The starting design was a 64-residue minibinder that lay with two helices against its target, a probable nicotinate-nucleotide adenylyltransferase from unclassified Flavobacteriales. Nothing here was measured at the bench: every structure and every change in binding was a computer prediction.

Target sequence: MKIGLFFGTFDPPHLGHFEIVKKLINTKNFEEIWIVLSPLSPFKQNNLITSFHHRTVMLQKTFLDLNNVKICDVELKLSQPNYTIETLNYLQKSFLNYKYSIILGSDNFNKIHLWKDSQKIIKKFPLFVYPRKDHPLNNKLIKLNSIASLVHMKTIPISSSTIRSKIYSTDISNQLMPAVKDYILKNKLYI

Starting binder sequence: SLLDIARELLDVFERMRGASDRKREMAAGTIRRVLDEAAAQGADPEEVERLRARLQRLIEARDQ

In silico complex, binder last:
């Protein structure tokens, strides 16, 4: 079974994430996409368990209608800080018949050499790189990484950091699932 | 609270009746882990058991 792994903080998940995942499911490169949620908050580590589970709720609401998309909490079980290579090794040990690929934005792809054991990751796991605004793809890096594939789609101008800063001051309803916006407001997240 | 989060996850899980078995199985596993964490943090044991029972009923009622 071919599994696409989409790592991230998803703080919050948004319609940009939804469109990337929907595009990738339709390419038939994967039977399933797993959203691999990071336990770490970008800013603060207070109440990491509650923050993680709130993001799990928002991810379940975001991807409710995509049957081949699953929310994976495996990194919560692993030592902090999480390194992608260690998560990949754990998943391979846990599910022997699955073949994993990594879905990442061009921003992360351009910095992949900074990842722990990056050469082992690049040699063993196919990469699917989607475009990010202000992070143009480095064609030299793509030629050097023969296992990398470009996801042909337009950049989507939605970011979690912008949503966090504007959710209470600006109408950003077109950037989130309605159920996710309602959940954020109900639980007073990102105040 | 973790119990409130579990209730939200159960509400979403109820809407997954048309989803694949594989997706529902992973979602159910997540709910079990949240309830285990709630219990470990001292949540009301009767409420934890009530939510575990709700999960089991939702699993069993899928084909209705």
């Amino acid at each position: 079974m071919k599994i696409g792994l989409f790592f991230g903080t998803f703080d919050p998940p948004h319609l940009g994430h939804f469109e990337i995942v929907k595009k990738l499911i339709n390419t038939k490169n994967f039977e399933e996409i797993w959203i691999v949620l990071s336990p770490l908050s970008p800013f603060k580590q207070n109440n990491l368990i509650t923050s993680f589970h709130h993001r799990t709720v928002m991810l379940q609401k975001t991807f409710l209608d995509l049957n081949n998309v699953k929310i994976c909490d495996v990194e919560l079980k692993l030592s902090q800080p999480n390194y992608t290579i260690e998560t990949l090794n754990y998943l391979q040990k846990s599910f022997l018949n699955y073949k994993y690929s990594i879905i990442l934005g061009s921003d992360n792809f351009n910095k992949i050499h900074l990842w722990k054991d990056s050469q082992k990751i690049i040699k063993k796991f196919p990469l699917f790189v989607y475009p990010r605004k202000d992070h143009p793809l480095n064609n030299k890096l793509i030629k050097l990484n023969s296992i990398a594939s470009l996801v042909h789609m337009k950049t989507i101008p939605i970011s979690s950091s912008t949503i966090r800063s504007k959710i209470y001051s600006t109408d950003i309803s077109n950037q989130l699932m309605p159920a996710v916006k309602d959940y954020i407001l109900k639980n007073k997240l990102y105040i | 609270s973790l119990l409130d989060i579990a209730r939200e996850l159960l509400d979403v899980f109820e809407r997954m009746r048309g989803a694949s078995d594989r997706k529902r199985e992973m979602a159910a596993g997540t709910i079990r882990r949240v309830l285990d964490e709630a219990a470990a943090q001292g949540a009301d044991p009767e409420e934890v058991e009530r939510l575990r029972a709700r999960l089991q009923r939702l699993i069993e009622a899928r084909d209705q």

The binder's first helix ran along a target helix, resting Ile5, Leu9 and Val12 on the target's stretch from His53 to Lys61, while binder Glu8 formed salt bridges with target Lys61 and Lys186. After a short loop, the second helix brought Arg22, Lys23 and Met26 to the target's strands and a neighboring loop. Farther along, binder Arg33 paired with target Asp73, and binder Val34 and Glu37 met target His53.

## Trial 1: Ala19Asn

Under Ala19Asn, predicted affinity for the target rose sharply. Alanine, in the loop between the binder's two interface helices, had only grazed target Asn67. Asparagine brought an amide that hydrogen-bonded to the backbone of target Leu64. Nearby, the backbone of binder Ser20 gained a hydrogen bond to target Asn67, and binder Lys23 settled against target Val69, suggesting that one polar anchor had helped seat the whole turn. This design became the baseline for further mutations.

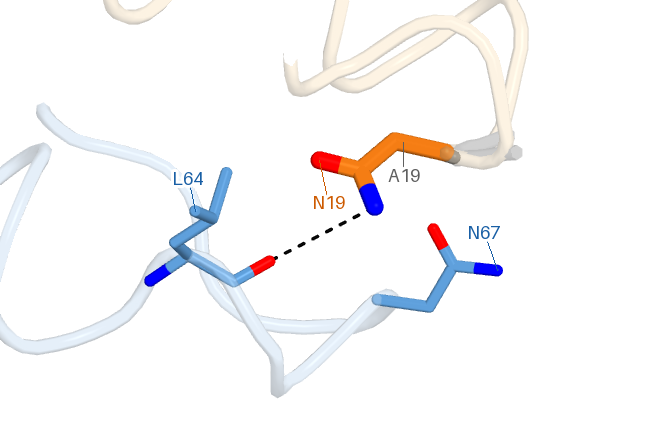
Ala19Asn beside target Leu64 and Asn67, with the old side chain in gray, the new one in orange and target residues in blue. In every panel, a dashed line is a polar contact in that particular model; the text follows the consensus of the predictions, so the two can differ.

## Trial 2: Arg22Lys

With Arg22Lys, modelled affinity was badly compromised. Early in the binder's second helix, arginine had lain against target Met1 and Glu32, forming a salt bridge with Glu32 and a hydrogen bond to target Tyr98. The lysine variant could not be placed reliably on the target. Since the positive charge was preserved, the site probably depended on arginine's broad, flat tip, which can engage several partners at once.

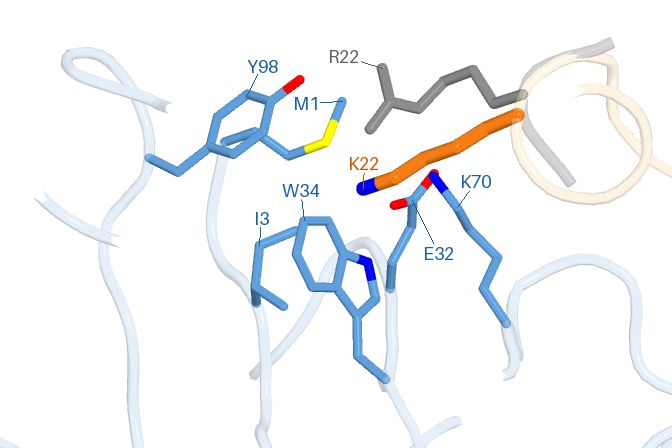
Arg22Lys laid onto the earlier pose, with target Met1, Glu32, Lys70 and Tyr98.

## Trial 3: Arg22Tyr

The Arg22Tyr change seemed to hurt predicted binding severely, and no trustworthy bound arrangement emerged. Tyrosine offered a flat surface and a hydroxyl, but it could not replace the salt bridge to target Glu32. Taken with the lysine result, this suggested that the position needed both arginine's charge and its shape.

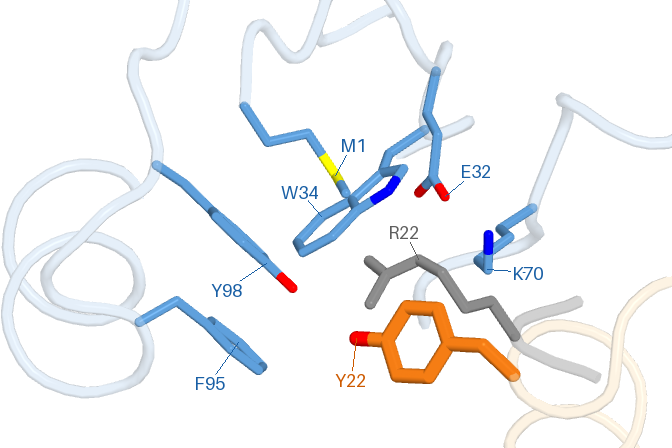
Arg22Tyr among target Met1, Glu32, Trp34, Lys70 and Tyr98.

## Trial 4: Val12His

For Val12His, the computed verdict was a large loss. Valine, on the binder's first helix, had nestled against target Gln60 and Lys61. Histidine found no lasting contact, and the binder adopted a different pose. A compact hydrophobic group can rest on the carbon stems of those long polar side chains, whereas the wider, more polar ring probably could not fit there.

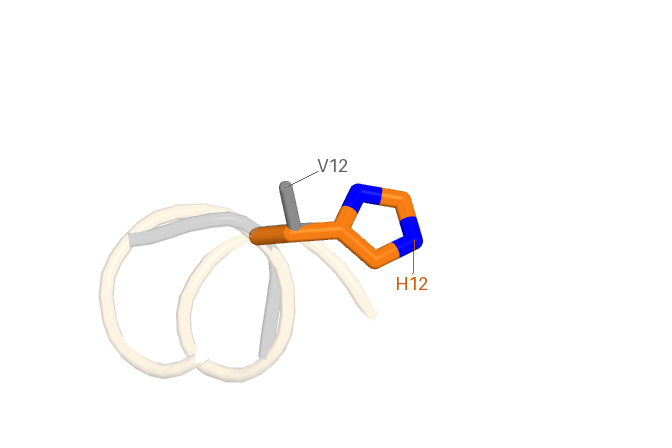
Val12His, with the old binder laid onto the new pose and no target residue near enough to draw.

## Trial 5: Asn19Phe and Arg22Tyr

Under Asn19Phe and Arg22Tyr together, predicted affinity went down. Phenylalanine traded the binder loop's hydrogen bond to target Leu64 for surface contact with target Leu64, Asp65 and Asn67. Tyrosine leaned on target Glu32 and Lys70 without arginine's polar links. Binder Leu9, Lys23 and Met26 also lost their packing with target Thr56, Val69 and Trp34, respectively. The drop was smaller than with Arg22Tyr alone, so phenylalanine may have cushioned it, but neither mutation was kept.

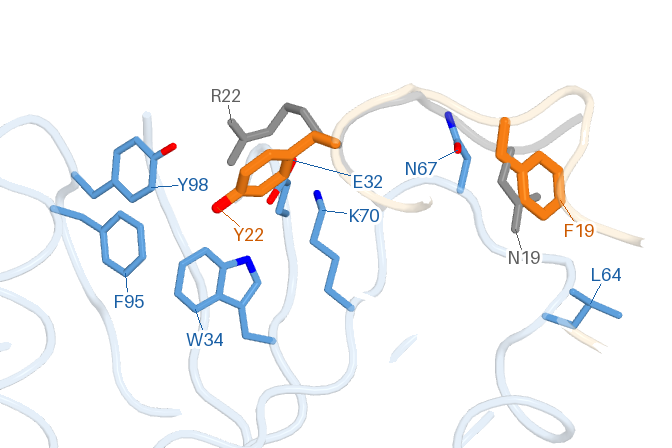
Asn19Phe and Arg22Tyr, with target Glu32, Leu64, Asn67, Lys70 and Tyr98.

## Trial 6: Asn19Gly

Asn19Gly left modelled affinity severely weakened, with no dependable placement of the binder. Glycine removed the side chain that had bonded to the backbone of target Leu64. It also allows a backbone much more freedom, so the loop may have become floppier just as it lost its anchor.

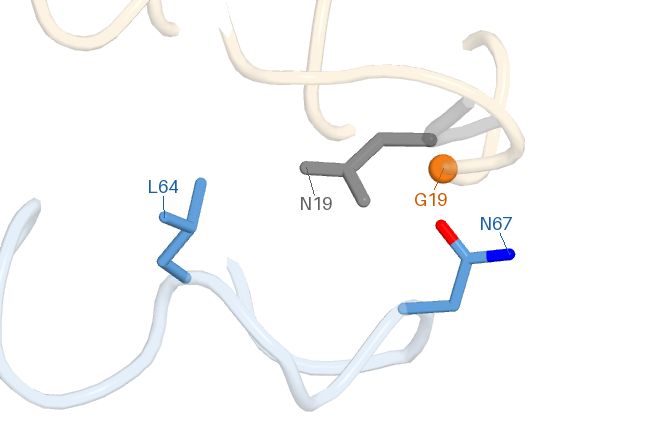
Asn19Gly laid onto the earlier pose, beside target Leu64 and Asn67.

## Trial 7: Lys23Asp

The Lys23Asp change appeared to do great harm to predicted binding. From the binder's second helix, lysine had hydrogen-bonded to the backbone of target Phe63, Leu64, Leu66 and Val69, while lying along target Asn67, Val69 and Lys70. A pocket of backbone carbonyl oxygens suits a positive amine on a long stalk. Aspartate is short and negative, which likely explains why the variant had no convincing bound pose.

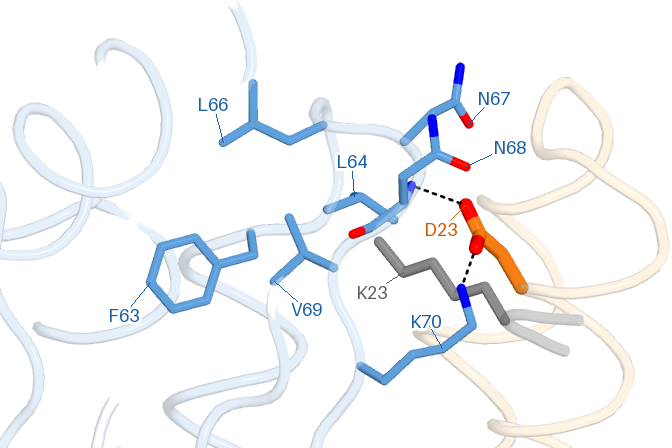
Lys23Asp beside target Phe63, Leu64, Leu66, Asn67, Val69 and Lys70.

## Trial 8: Gly18His

The computed verdict on Gly18His was a large gain. Like the glycine before it, this binder loop residue merely brushed target Asn67, so its own contacts did not explain the result. Its neighbor Asn19, however, gained a hydrogen bond to target Asn67. Replacing a flexible glycine may have steadied the loop in a useful shape. His18 joined Asn19 in the baseline.

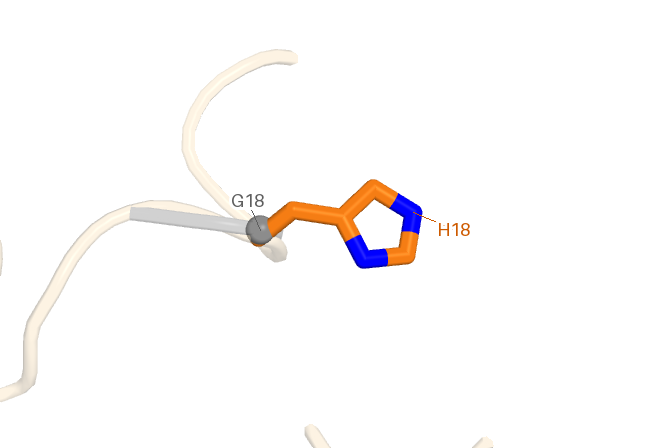
Gly18His, with no target residue close enough to be drawn.

## Trial 9: Gln41Glu

With Gln41Glu, predicted affinity fell. Neither residue kept a steady hold on the target from this position on the binder's second helix, although the distant hydrogen bond between binder Asn19 and target Asn67 disappeared. The added negative charge may have mattered, but the local contacts offered no explanation. Gln41 stayed.

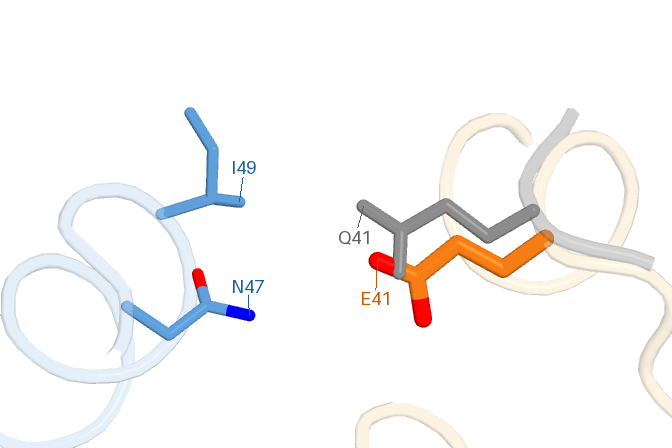
Gln41Glu, with target Asn47 and Ile49.

## Trial 10: Met26Lys and Thr30Ser

For Met26Lys with Thr30Ser, modelled affinity was heavily compromised, and the binder's position became uncertain. On the second helix, methionine had nestled against target Trp34, Lys70 and Cys72, while threonine had only skimmed target Thr56, Ile71 and Asp73. Putting a positive charge on a largely hydrophobic patch beside target Lys70 was a plausible cause, though the pair's effects could not be separated.

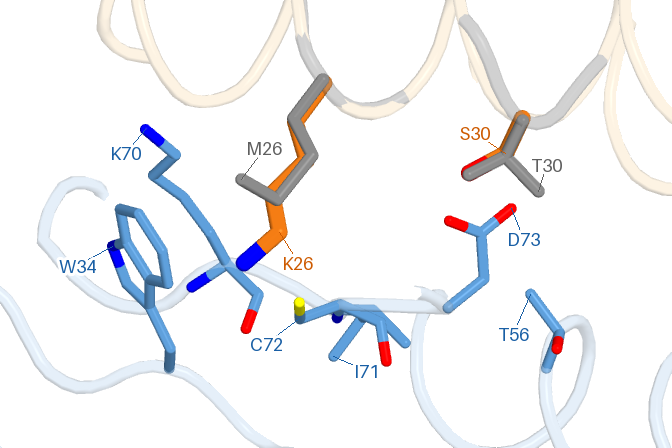
Met26Lys and Thr30Ser laid onto the earlier pose, with target Trp34, Thr56, Lys70, Ile71, Cys72 and Asp73.

## Trial 11: Val12Ile

The Val12Ile change seemed to do little to predicted binding. Isoleucine kept valine's contacts with target Gln60 and Lys61, as might be expected of another branched hydrophobic residue. Elsewhere, binder Leu9 lost touch with target Thr56 and binder Met16 with target Leu64, while binder Arg15 no longer sat near the like charge of target Lys61. Those shifts may have cancelled out. The baseline kept valine.

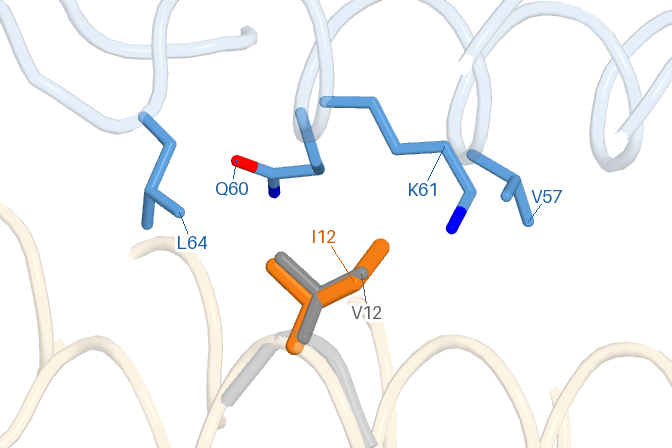
Val12Ile among target Val57, Gln60, Lys61 and Leu64.

## Trial 12: Met26Leu

Met26Leu came out as a large predicted loss, with no reliable picture of the complex. Leucine is about as large as methionine and also hydrophobic, so greasiness alone was apparently not enough. Fitting against target Trp34, Lys70 and Cys72 probably called for methionine's slender, flexible, unbranched chain.

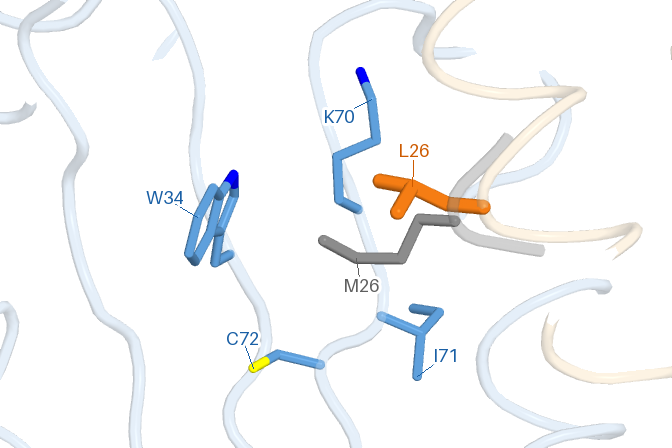
Met26Leu beside target Trp34, Lys70, Ile71 and Cys72.

## Trial 13: Asn19Ala

Under Asn19Ala, computed affinity dropped steeply. Restoring the original alanine removed the hydrogen bonds to target Asn67 and the backbone of target Leu64, leaving only a glancing touch on Asn67. Binder Lys23 also lost its packing against target Val69. Even with His18 present, the binder loop evidently still relied on asparagine.

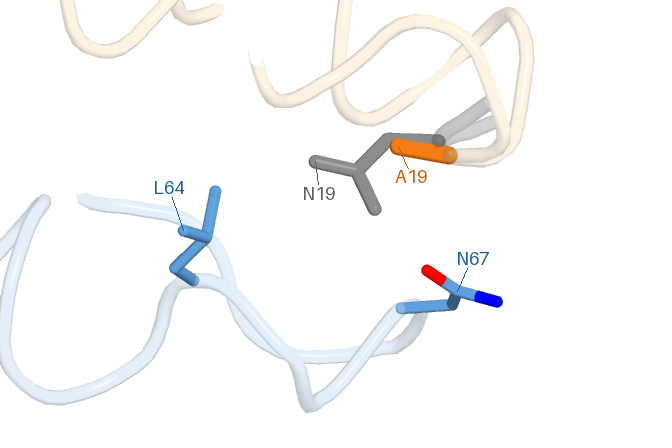
Asn19Ala beside target Leu64 and Asn67.

## Trial 14: Ile5Pro and Arg15Lys

With Ile5Pro and Arg15Lys, both in the binder's first helix, modelled affinity improved. Proline kept isoleucine's contact with target His53 but gave up His54. Lysine still lay against target Leu64, without arginine's closeness to the positive target Lys61. Binder Leu9 gained contact with target Gln60, and binder Glu37 added packing against target His53.

Less charge repulsion may have helped, and proline is often tolerated near the start of a helix, but neither mutation was tried alone. Both entered the baseline.

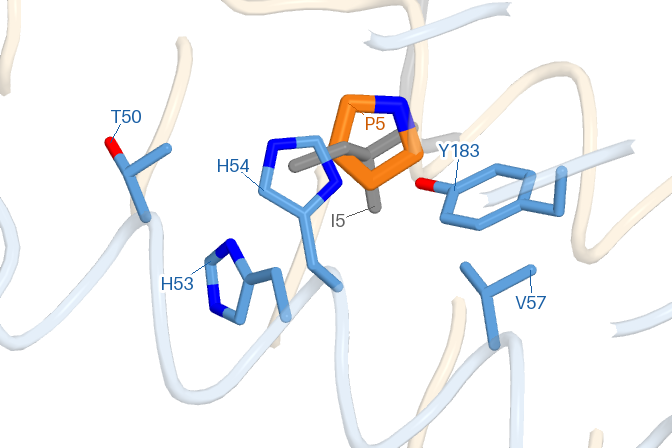
Ile5Pro, with target Thr50, His53, His54, Val57 and Tyr183.

## Trial 15: Arg22Tyr

On the updated baseline, Arg22Tyr seemed to hurt predicted binding badly. Tyrosine rested on target Glu32 and Lys70, but the salt bridge to Glu32 and the links to target Met1 and Tyr98 were gone. Binder Lys23 also lost its bond to the backbone of target Val69, and binder Met26 parted from target Trp34. Arginine may therefore have helped hold its neighbors in place, and it was retained.

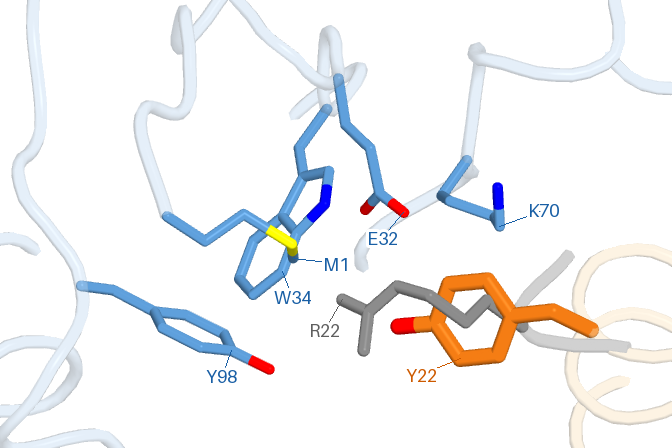
Arg22Tyr, with target Met1, Glu32, Trp34, Lys70 and Tyr98.

## Trial 16: Glu37Pro

For Glu37Pro, the predicted verdict was a heavy loss. Glutamate had touched target Ile49 and His53 and hydrogen-bonded to the histidine, whereas proline held on to neither. Binder Met26 gained contact with target Glu32, and binder Arg33 bonded to the backbone of target Ile71, but binder Leu9, Val12 and Lys15 each lost packing. Proline lacks the backbone hydrogen that a helix relies on, so it may have distorted the second helix and shifted the first.

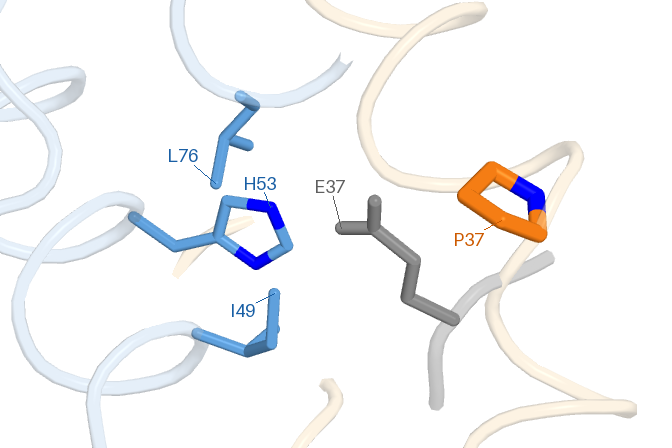
Glu37Pro, with target Ile49, His53 and Leu76.

## Trial 17: Leu9Ile

Under Leu9Ile, expected affinity went down sharply. From the binder's first helix, leucine had spanned target Thr56, Val57 and Gln60. Isoleucine reached only Val57, and binder Val12 lost contact with target Lys61. The two side chains contain the same atoms, but isoleucine branches nearer the backbone, which probably spoiled the fit against the target helix.

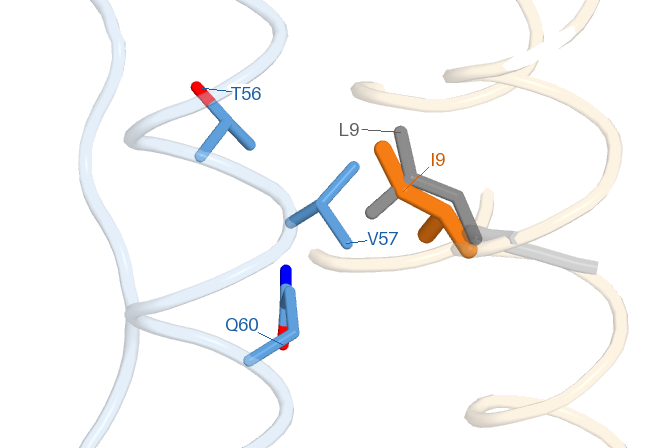
Leu9Ile beside target Thr56, Val57 and Gln60.

## Trial 18: Glu37Leu

Glu37Leu left modelled affinity essentially unaltered. Leucine stayed against target His53 while giving up the hydrogen bond and the contact with target Ile49. Those interactions therefore looked dispensable, supporting the idea that proline had done its damage by disturbing the helix or losing His53 altogether. The baseline kept glutamate.

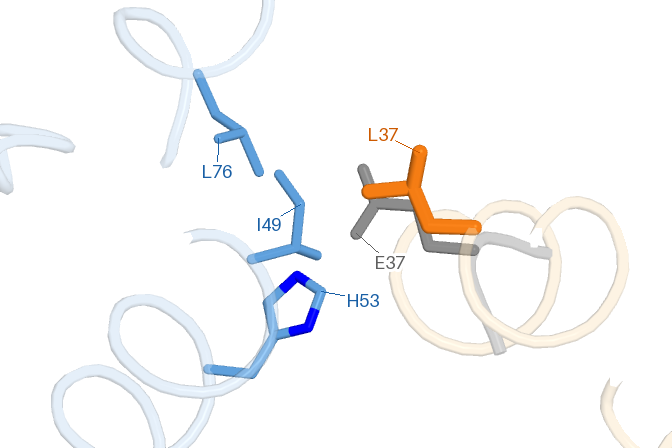
Glu37Leu, with target Ile49, His53 and Leu76.

## The final design

The best design was the one from trial 14, carrying Ile5Pro, Arg15Lys, Gly18His and Ala19Asn. Its predicted binding was far better than that of the starting design, and its interface was modelled with confidence.

Final binder sequence: SLLDPARELLDVFEKMRHNSDRKREMAAGTIRRVLDEAAAQGADPEEVERLRARLQRLIEARDQ

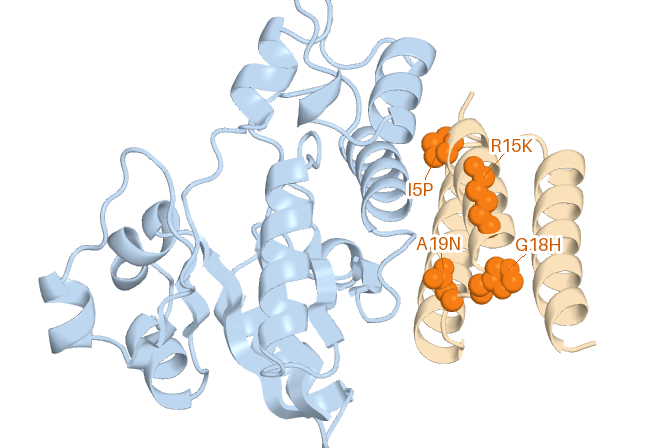
The final complex, with the target in pale blue, the binder in pale orange and side chains that differ from the start as orange spheres.

## What this target wants

The predictions favored a closely matched set of side chains on the binder's second helix: arginine at 22 for target Glu32 and Tyr98, lysine at 23 for the target backbone between Phe63 and Val69, and methionine at 26 against target Trp34 and Lys70. In the binder loop, they favored asparagine at 19, bonding to target Leu64 and Asn67, and histidine over glycine at 18.

Along the target helix, they favored leucine at binder position 9, valine or isoleucine at 12, and a helix-friendly residue such as glutamate or leucine at 37 to meet target His53. Binder Pro5 and Lys15 were favored as a pair. The salt bridges from binder Glu8 and Arg33 remained in the final design, though no trial tested them.

The binder choices to avoid, by these predictions, were glycine or alanine at 19, histidine at 12, a negative side chain at 23 or 41, tyrosine at 22 and proline at 37. Seemingly mild swaps also called for caution, since Arg22Lys, Met26Leu and Leu9Ile each kept the general chemistry and still carried a large cost in predicted binding.